# Side-chain substitutions in a minibinder against a Parascaris helicase domain

An arginine on an exposed strand marks this site, offering both backbone hydrogen bonds and a long, positively charged side chain. The target is a helicase C-terminal domain-containing protein from Parascaris, and the binder has 65 residues. All structures and outcomes here are computed predictions, plausible but untested.

Target: MVLVSSREISAVTIEEWKYNYIERALNKVVQICGVMLNKWLSGESEAVGHILVFLKSPSDTRLAEKRLLEMLEAVDHRAHIEILSLHGRMTRDEQRDIFEPCHPQCLHKVIFATNVAETLLTIPGVRCVVHCGLANVKKYDAKRQISVLKRCAVSKSETKQRAGRAGRVQQGVCYRLYSKEVYVEMGDVAQ

Starting binder: MRKWTKEVEVNGVTVEVHFESESDPDDPSANWDIWVIAPDDDLALNVNVVADIDADGRAEVEVLD

Backbone model:
Amino acid sequence: MVLVSSREISAVTIEEWKYNYIERALNKVVQICGVMLNKWLSGESEAVGHILVFLKSPSDTRLAEKRLLEMLEAVDHRAHIEILSLHGRMTRDEQRDIFEPCHPQCLHKVIFATNVAETLLTIPGVRCVVHCGLANVKKYDAKRQISVLKRCAVSKSETKQRAGRAGRVQQGVCYRLYSKEVYVEMGDVAQ
Amino acid sequence: MRKWTKEVEVNGVTVEVHFESESDPDDPSANWDIWVIAPDDDLALNVNVVADIDADGRAEVEVLD
């Protein structure tokens, strides 16, 4: 039996949602896409907006693509969604679809990205950002004299960069899939 | 700082959706942060709500079943 104070509960919660973070992000994406499609079908507004989802690694982006495709097979949404990845190991040709307009029936691109998207050129049409406050960060291990990738909470500065990908030319939203308590504990700047 | 708070009921539990923006009120391209507050953090992170800001800059929340 693990005894947990209120502060220890927050720490345990932080560790627990780190392990489930892909599913939390995907559930939110499906919910957003469903609402946007319903609004478009009812004639309320133009469908606006690509969804940029930050994940910690290229392997997570591939897993998320596969999982989202599986989740969308059960609904009529699939024909209106382009699912794309963006990470640092991609060639220029592989990145082309990120920046090109959707075909006419596409209401959304869902773009799964690593933190390399924080500093890339503006992706046209991104209105919504979803992230869980995680990244893999290259850190020098002085003991072994090598660089290794470590899973880290992002800094507050990095969260602002992620959020800012949505609000460039129109009003945008950023879903922060972590509590304000987790945000308060983040460092102010990247290491 | 601009803020909205919308209360919604999800499965008998009151959930607060907080919208926060540091953008200048005169800036039409505001960037809004969405936070969900519930009695339990796991509920807050998994609740079926969609939050958005409409073209007039007003907060919207839709509860999904």

Binder residues 30 to 34 pair with the target strand running from Gly172 to that arginine, Arg176. Each mutant is compared with the reference, the best design so far.

## 1. S29E and L45A

The predicted grip of the S29E/L45A mutant loosens. Binder Ser29 only grazes the target's 167–171 loop, while binder Leu45 rests against target Arg24, Leu177 and Tyr178. Alanine may give up that packing, but the mutant cannot be placed reliably.

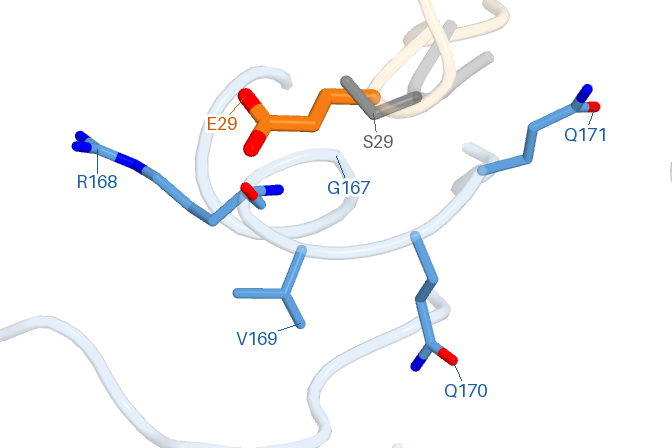
S29E beside target Gly167 to Gln171, with the old side chain gray, the new one orange and target residues blue. Dashes in these pictures mark polar contacts in a single prediction; the text goes by what most predictions agree on, which may be fewer bonds.

## 2. W35D and N46E

Summary for W35D/N46E: a large predicted setback. Binder Trp35 lies across target Arg176, Tyr178, Ser179, Lys180 and Tyr183, whereas binder Asn46 just brushes target Arg24. No dependable binding mode emerges, perhaps because aspartate cannot replace the broad indole surface.

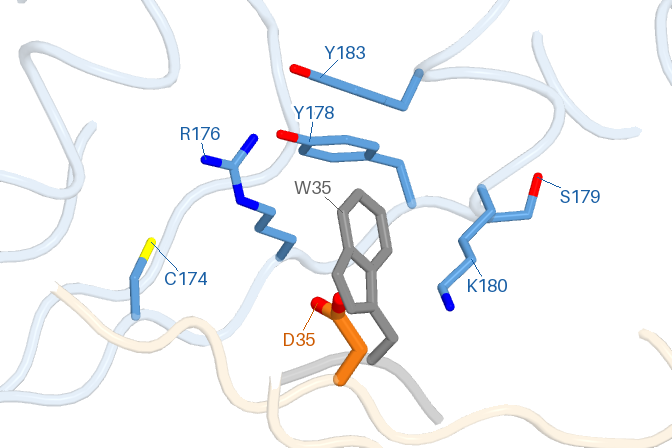
W35D overlaid on the reference pose, near target Arg176, Tyr178, Lys180 and Tyr183.

## 3. L43P and N46D

For L43P/N46D, the computed binding call is greatly improved relative to the reference. In the binder loop, Leu43 has no lasting contact, but Pro43 meets target Tyr178 and Ser179. Binder Asp46 turns a glancing contact with target Arg24 into packing and a salt bridge. Charge pairing and a stiffer loop may both help, and both substitutions carry forward.

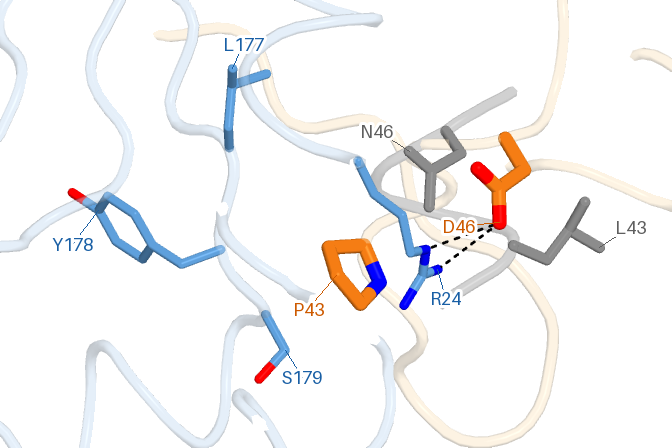
L43P and N46D in the new pose, with target Arg24, Leu177, Tyr178 and Ser179.

## 4. A51I and D52L

With A51I/D52L, the binder is expected to bind far less avidly. On its fourth strand, Ala51 makes a backbone hydrogen bond to target Tyr175, and Asp52 forms salt bridges with target Lys39 and Arg127. Crowding or lost charge pairing could be responsible, though the mutant's placement is uncertain.

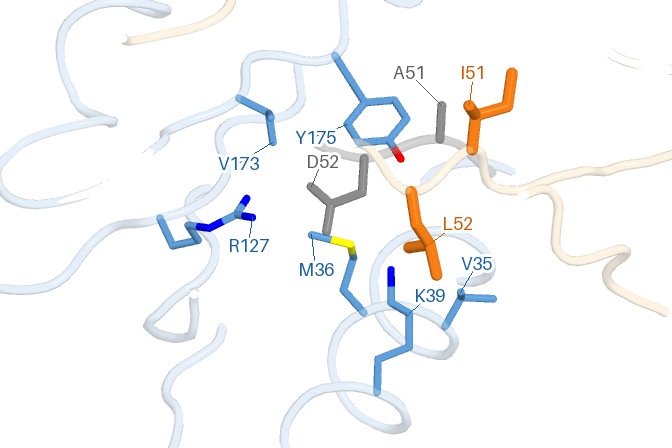
A51I and D52L overlaid on the reference pose, near target Lys39, Arg127 and Tyr175.

## 5. S29N and V47A

S29N/V47A in the binder strengthens predicted binding. Binder Asn29 reaches target Val169 as well as Gln170, which serine already touches. The backbone hydrogen bond from binder position 47 moves from target Lys28 to Gln31, and as the binder shifts, its Val36 settles against target Lys28. Neither substitution can be credited alone, and this mutant becomes the reference.

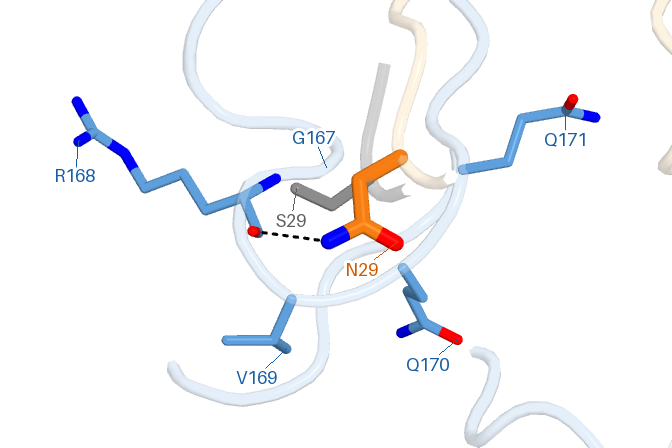
S29N beside the target loop containing Val169 and Gln170.

## 6. I37V and A55S

The modelled grip of the I37V/A55S mutant loosens sharply. Binder Ile37, in a loop, nestles among target Trp17, Arg24, Lys28, Leu177 and Tyr178. Valine, one carbon smaller, keeps no stable contact as the binder shifts. Binder position 55 skims target Gln171 either way, so the lost packing is the likelier cause.

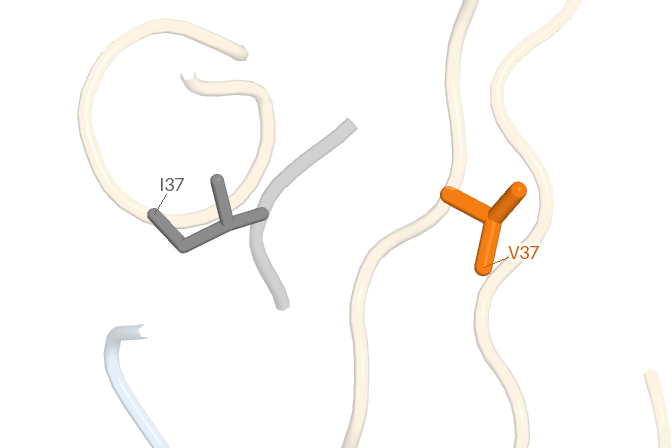
I37V in the new pose, with no target residue near enough to draw.

## 7. I37E and G57L

Summary for I37E/G57L: a major predicted setback. Glutamate would put a charge where binder Ile37 makes nonpolar contacts. Binder Gly57 hardly reaches target Gln171, but leucine might strain the binder's fifth strand. Without a reliable complex, both explanations are tentative.

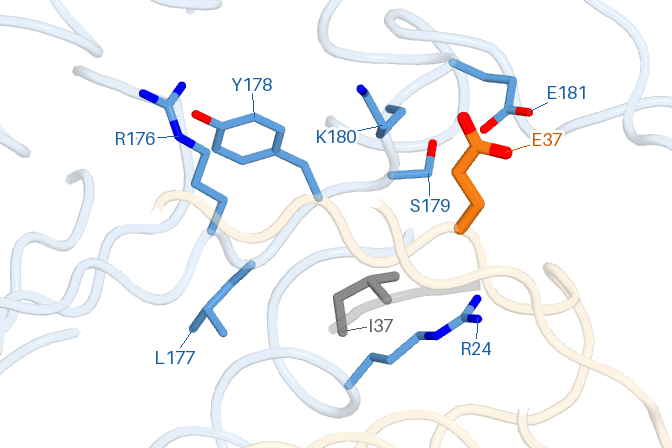
I37E overlaid on the reference pose, near target Arg24, Leu177 and Tyr178.

## 8. N29S and A30G

For N29S/A30G, the computed binding call is much weakened relative to the reference. In a shifted pose, binder residue 29 trades target Val169 and Gln170 for Arg168. Binder Gly30 retains the backbone bond to target Gly172. Glycine may loosen the loop, but the local contacts do not explain so large a loss.

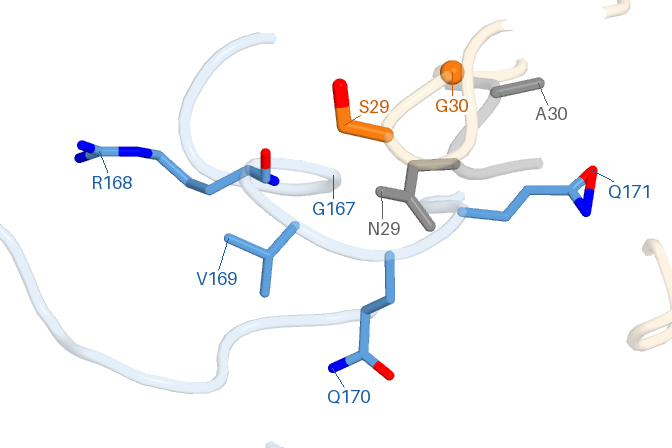
N29S and A30G beside target Arg168, Val169 and Gln170.

## 9. D33I and G57Y

With D33I/G57Y, the binder is predicted to bind much less avidly. Binder Asp33, on the pairing strand, forms a salt bridge with target Arg176 that isoleucine cannot make. Tyrosine also adds bulk at binder position 57. The mutant has no trustworthy placement, and either change could contribute.

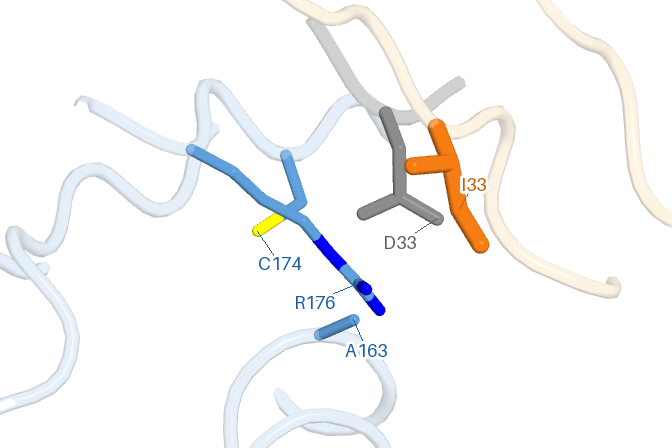
D33I with target Ala163, Cys174 and Arg176.

## 10. I37K and D42E

I37K/D42E in the binder greatly weakens modelled binding. The binder shifts, and neither new side chain holds a contact. Its Asp42 has only a faint contact with target Arg24 to lose, so lysine, a charged replacement near target Arg24 and Lys28, is the more plausible problem.

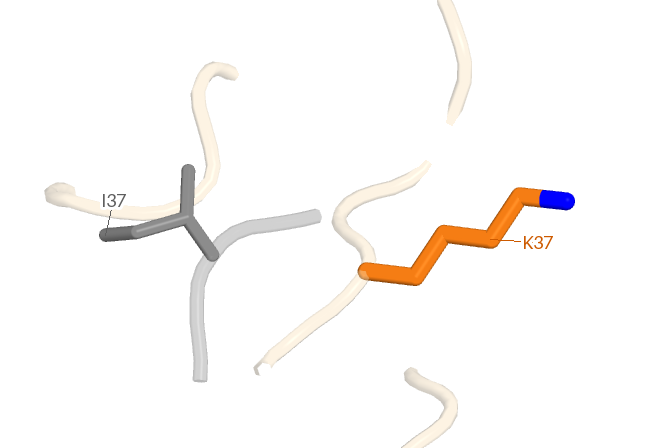
I37K in the new pose, with no target residue within drawing range.

## 11. W35S and V50H

The predicted grip of the W35S/V50H mutant loosens markedly. Binder Ser35 merely grazes target Arg176, replacing tryptophan's broad packing. Binder His50 keeps valine's contact with target Val35 and adds a hydrogen bond to target Gln31, apparently too little to compensate. The pose shifts, and binder Glu20 loses its salt bridge to target Lys180.

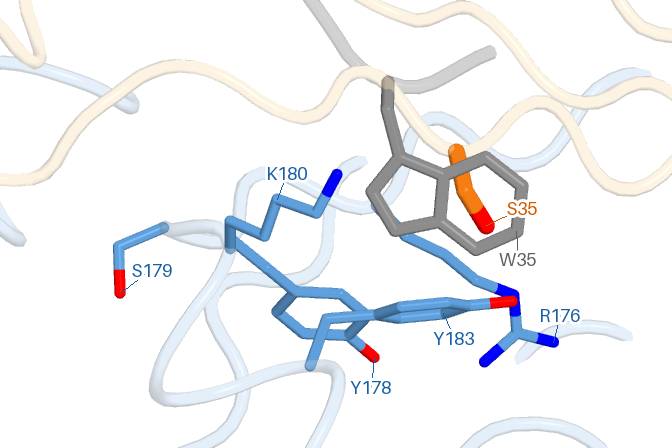
W35S with target Arg176, Tyr178, Lys180 and Tyr183.

## 12. D33P and A38G

Summary for D33P/A38G: a large computed setback. Proline removes the binder's charge partner for target Arg176 and may distort the pairing strand. Glycine may loosen the loop where binder Ala38 makes a backbone hydrogen bond to target Arg24. No dependable complex is available to separate these effects.

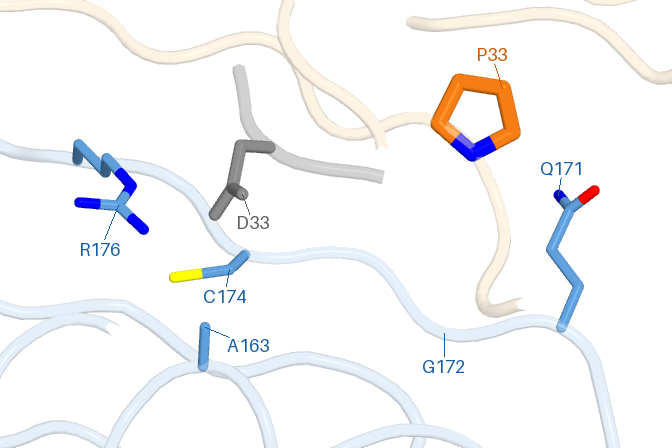
D33P overlaid on the reference pose, near target Gly172, Cys174 and Arg176.

## 13. I37T and D42Y

For I37T/D42Y, the predicted binding call is weakened relative to the reference. The binder moves, and neither Thr37 nor Tyr42 stays in touch with the target. Threonine branches like isoleucine but is smaller and polar, so it probably fits poorly. The contacts do not explain why this loss is milder than with I37V/A55S.

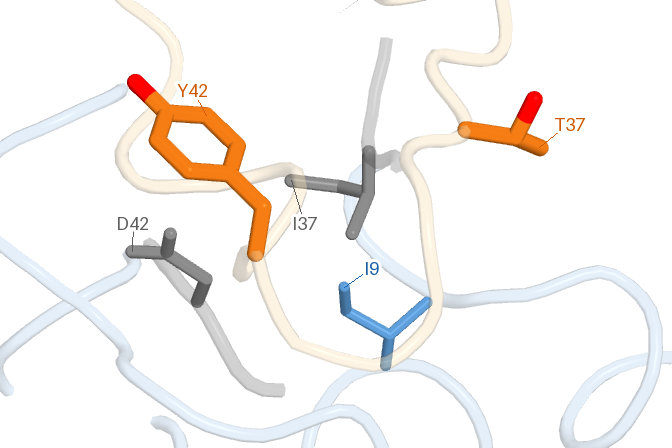
I37T and D42Y in the new pose, with target Ile9.

## 14. E22L and A47E

With E22L/A47E, the binder is expected to bind far less avidly. Binder Glu22 forms a salt bridge with target Lys160, whereas leucine only skims target Ala163, Cys174 and Arg176. Binder position 47 exchanges its backbone bond to target Gln31 for packing and a hydrogen bond with target Asn27. The lost charge pair may outweigh those gains.

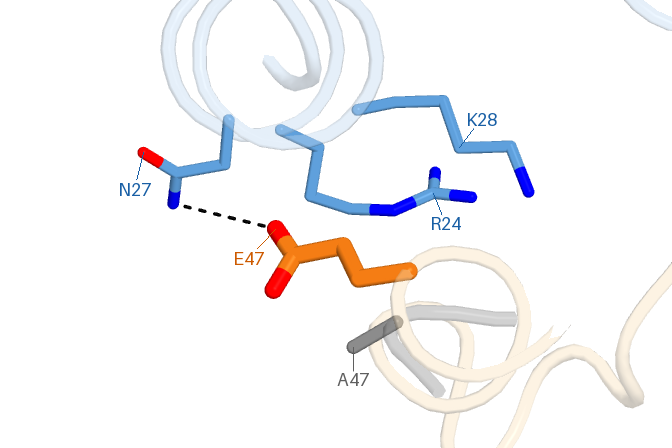
A47E with target Arg24, Asn27 and Lys28.

## 15. I37D and P39A

I37D/P39A in the binder severely weakens predicted binding. Binder Pro39 sits against target Ala11 and Glu181 and pairs its backbone with target Val12. In the shifted mutant, neither substituted residue keeps a lasting contact. Lost nonpolar packing and a more flexible loop probably both matter.

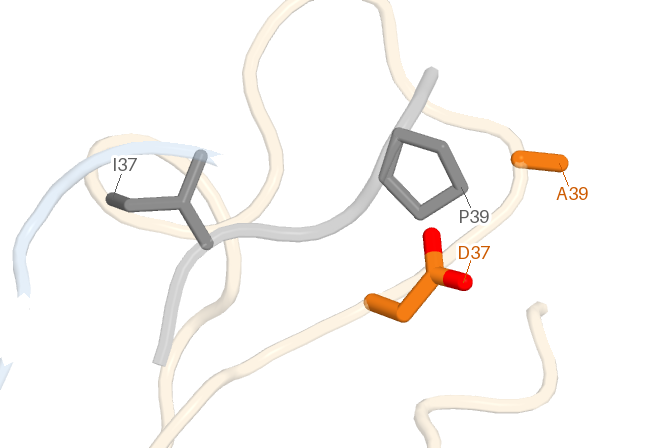
I37D and P39A in the new pose, with no target residue close enough to show.

## 16. I37E and D52S

The computed grip of the I37E/D52S mutant loosens greatly. As the pose shifts, binder Glu37 leaves isoleucine's pocket and only brushes target Ser179 and Lys180. Binder Ser52 touches target Met36 but lacks aspartate's salt bridge to target Lys39. Either loss could contribute.

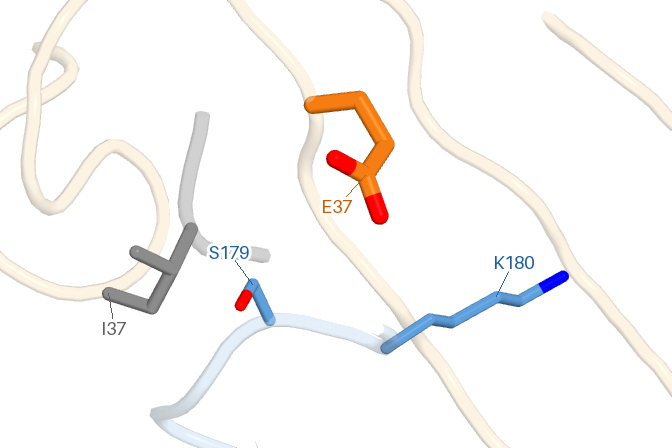
I37E in the new pose, with target Ser179 and Lys180.

## 17. I37L and D54N

Summary for I37L/D54N: a large predicted setback. Binder position 54 keeps its backbone bond to target Gln171, but binder Leu37 finds no stable contact in the shifted pose. Leucine matches isoleucine in size and is similarly nonpolar, which suggests that side-chain shape matters here.

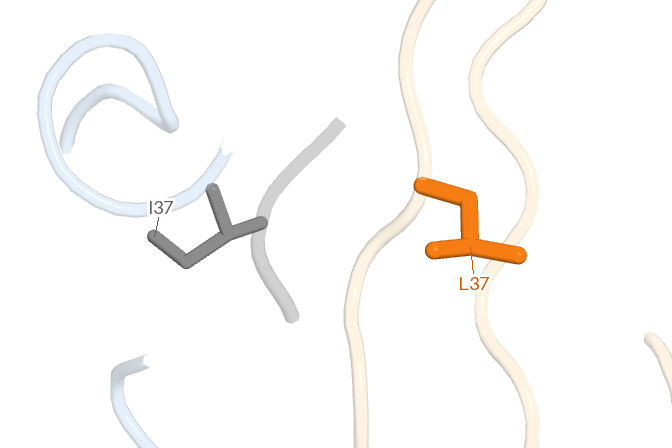
I37L in the new pose, with no target residue near enough to include.

## 18. I34W and W35E

For I34W/W35E, the modelled binding call is greatly weakened relative to the reference. Binder Ile34 pairs its backbone with target Cys174 and Arg176 and leans on target Tyr175. The mutant docks differently, with its Trp34 against target Val173 and its Glu35 disengaged. Added bulk and lost aromatic packing may together disrupt strand pairing.

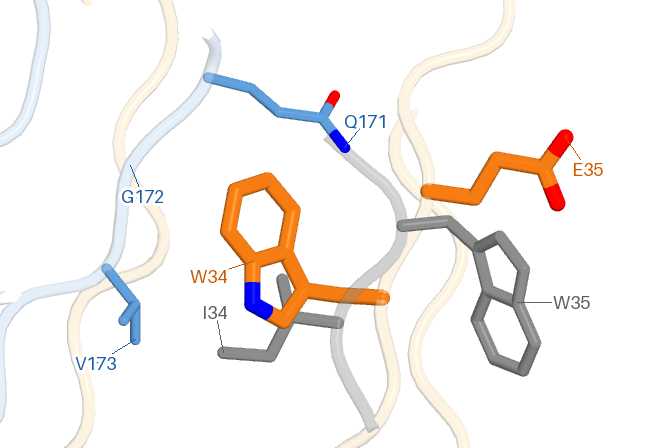
I34W and W35E in the new pose, with target Gln171, Gly172 and Val173.

## What the target favors

The best design is mutant 5, carrying S29N, L43P, N46D and V47A. It is predicted to bind far better than the starting binder, through a confidently modelled interface.

Final binder: MRKWTKEVEVNGVTVEVHFESESDPDDPNANWDIWVIAPDDDPALDANVVADIDADGRAEVEVLD

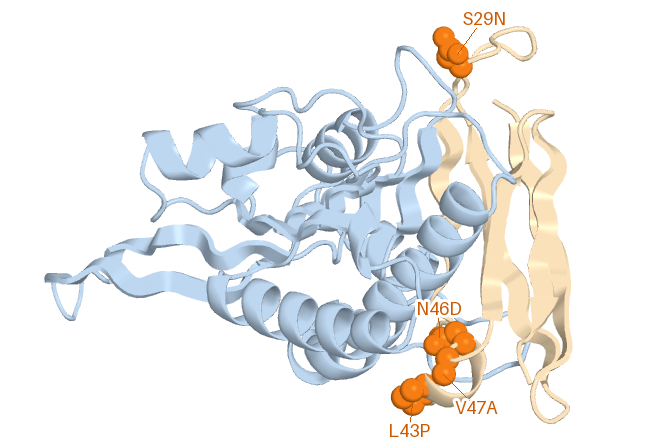
The final complex, with the target pale blue, the binder pale orange and side chains that differ from the start as orange spheres.

The predictions favor a binder whose residues 30 to 34 pair with the backbone of target Gly172, Cys174 and Arg176. Just beyond, they favor a broad aromatic at binder position 35 and isoleucine at 37, the latter seated among target Trp17, Arg24, Lys28, Leu177 and Tyr178.

Around this core, acidic side chains suit the basic target surface: binder Glu20, Glu22, Asp33, Asp40, Asp46 and Asp52 pair with target Lys180, Lys160, Arg176, Arg7, Arg24 and Lys39, respectively. In the binder loops, Pro43 is favored together with Asp46, and Asn29 together with Ala47.

Because every mutant carries two substitutions, single-position preferences remain inferences. With that caution, the predictions favor keeping the salt bridges, avoiding proline or extra bulk in the pairing strand, avoiding small or acidic replacements for binder Trp35, and leaving binder Ile37 in place, even over valine or leucine.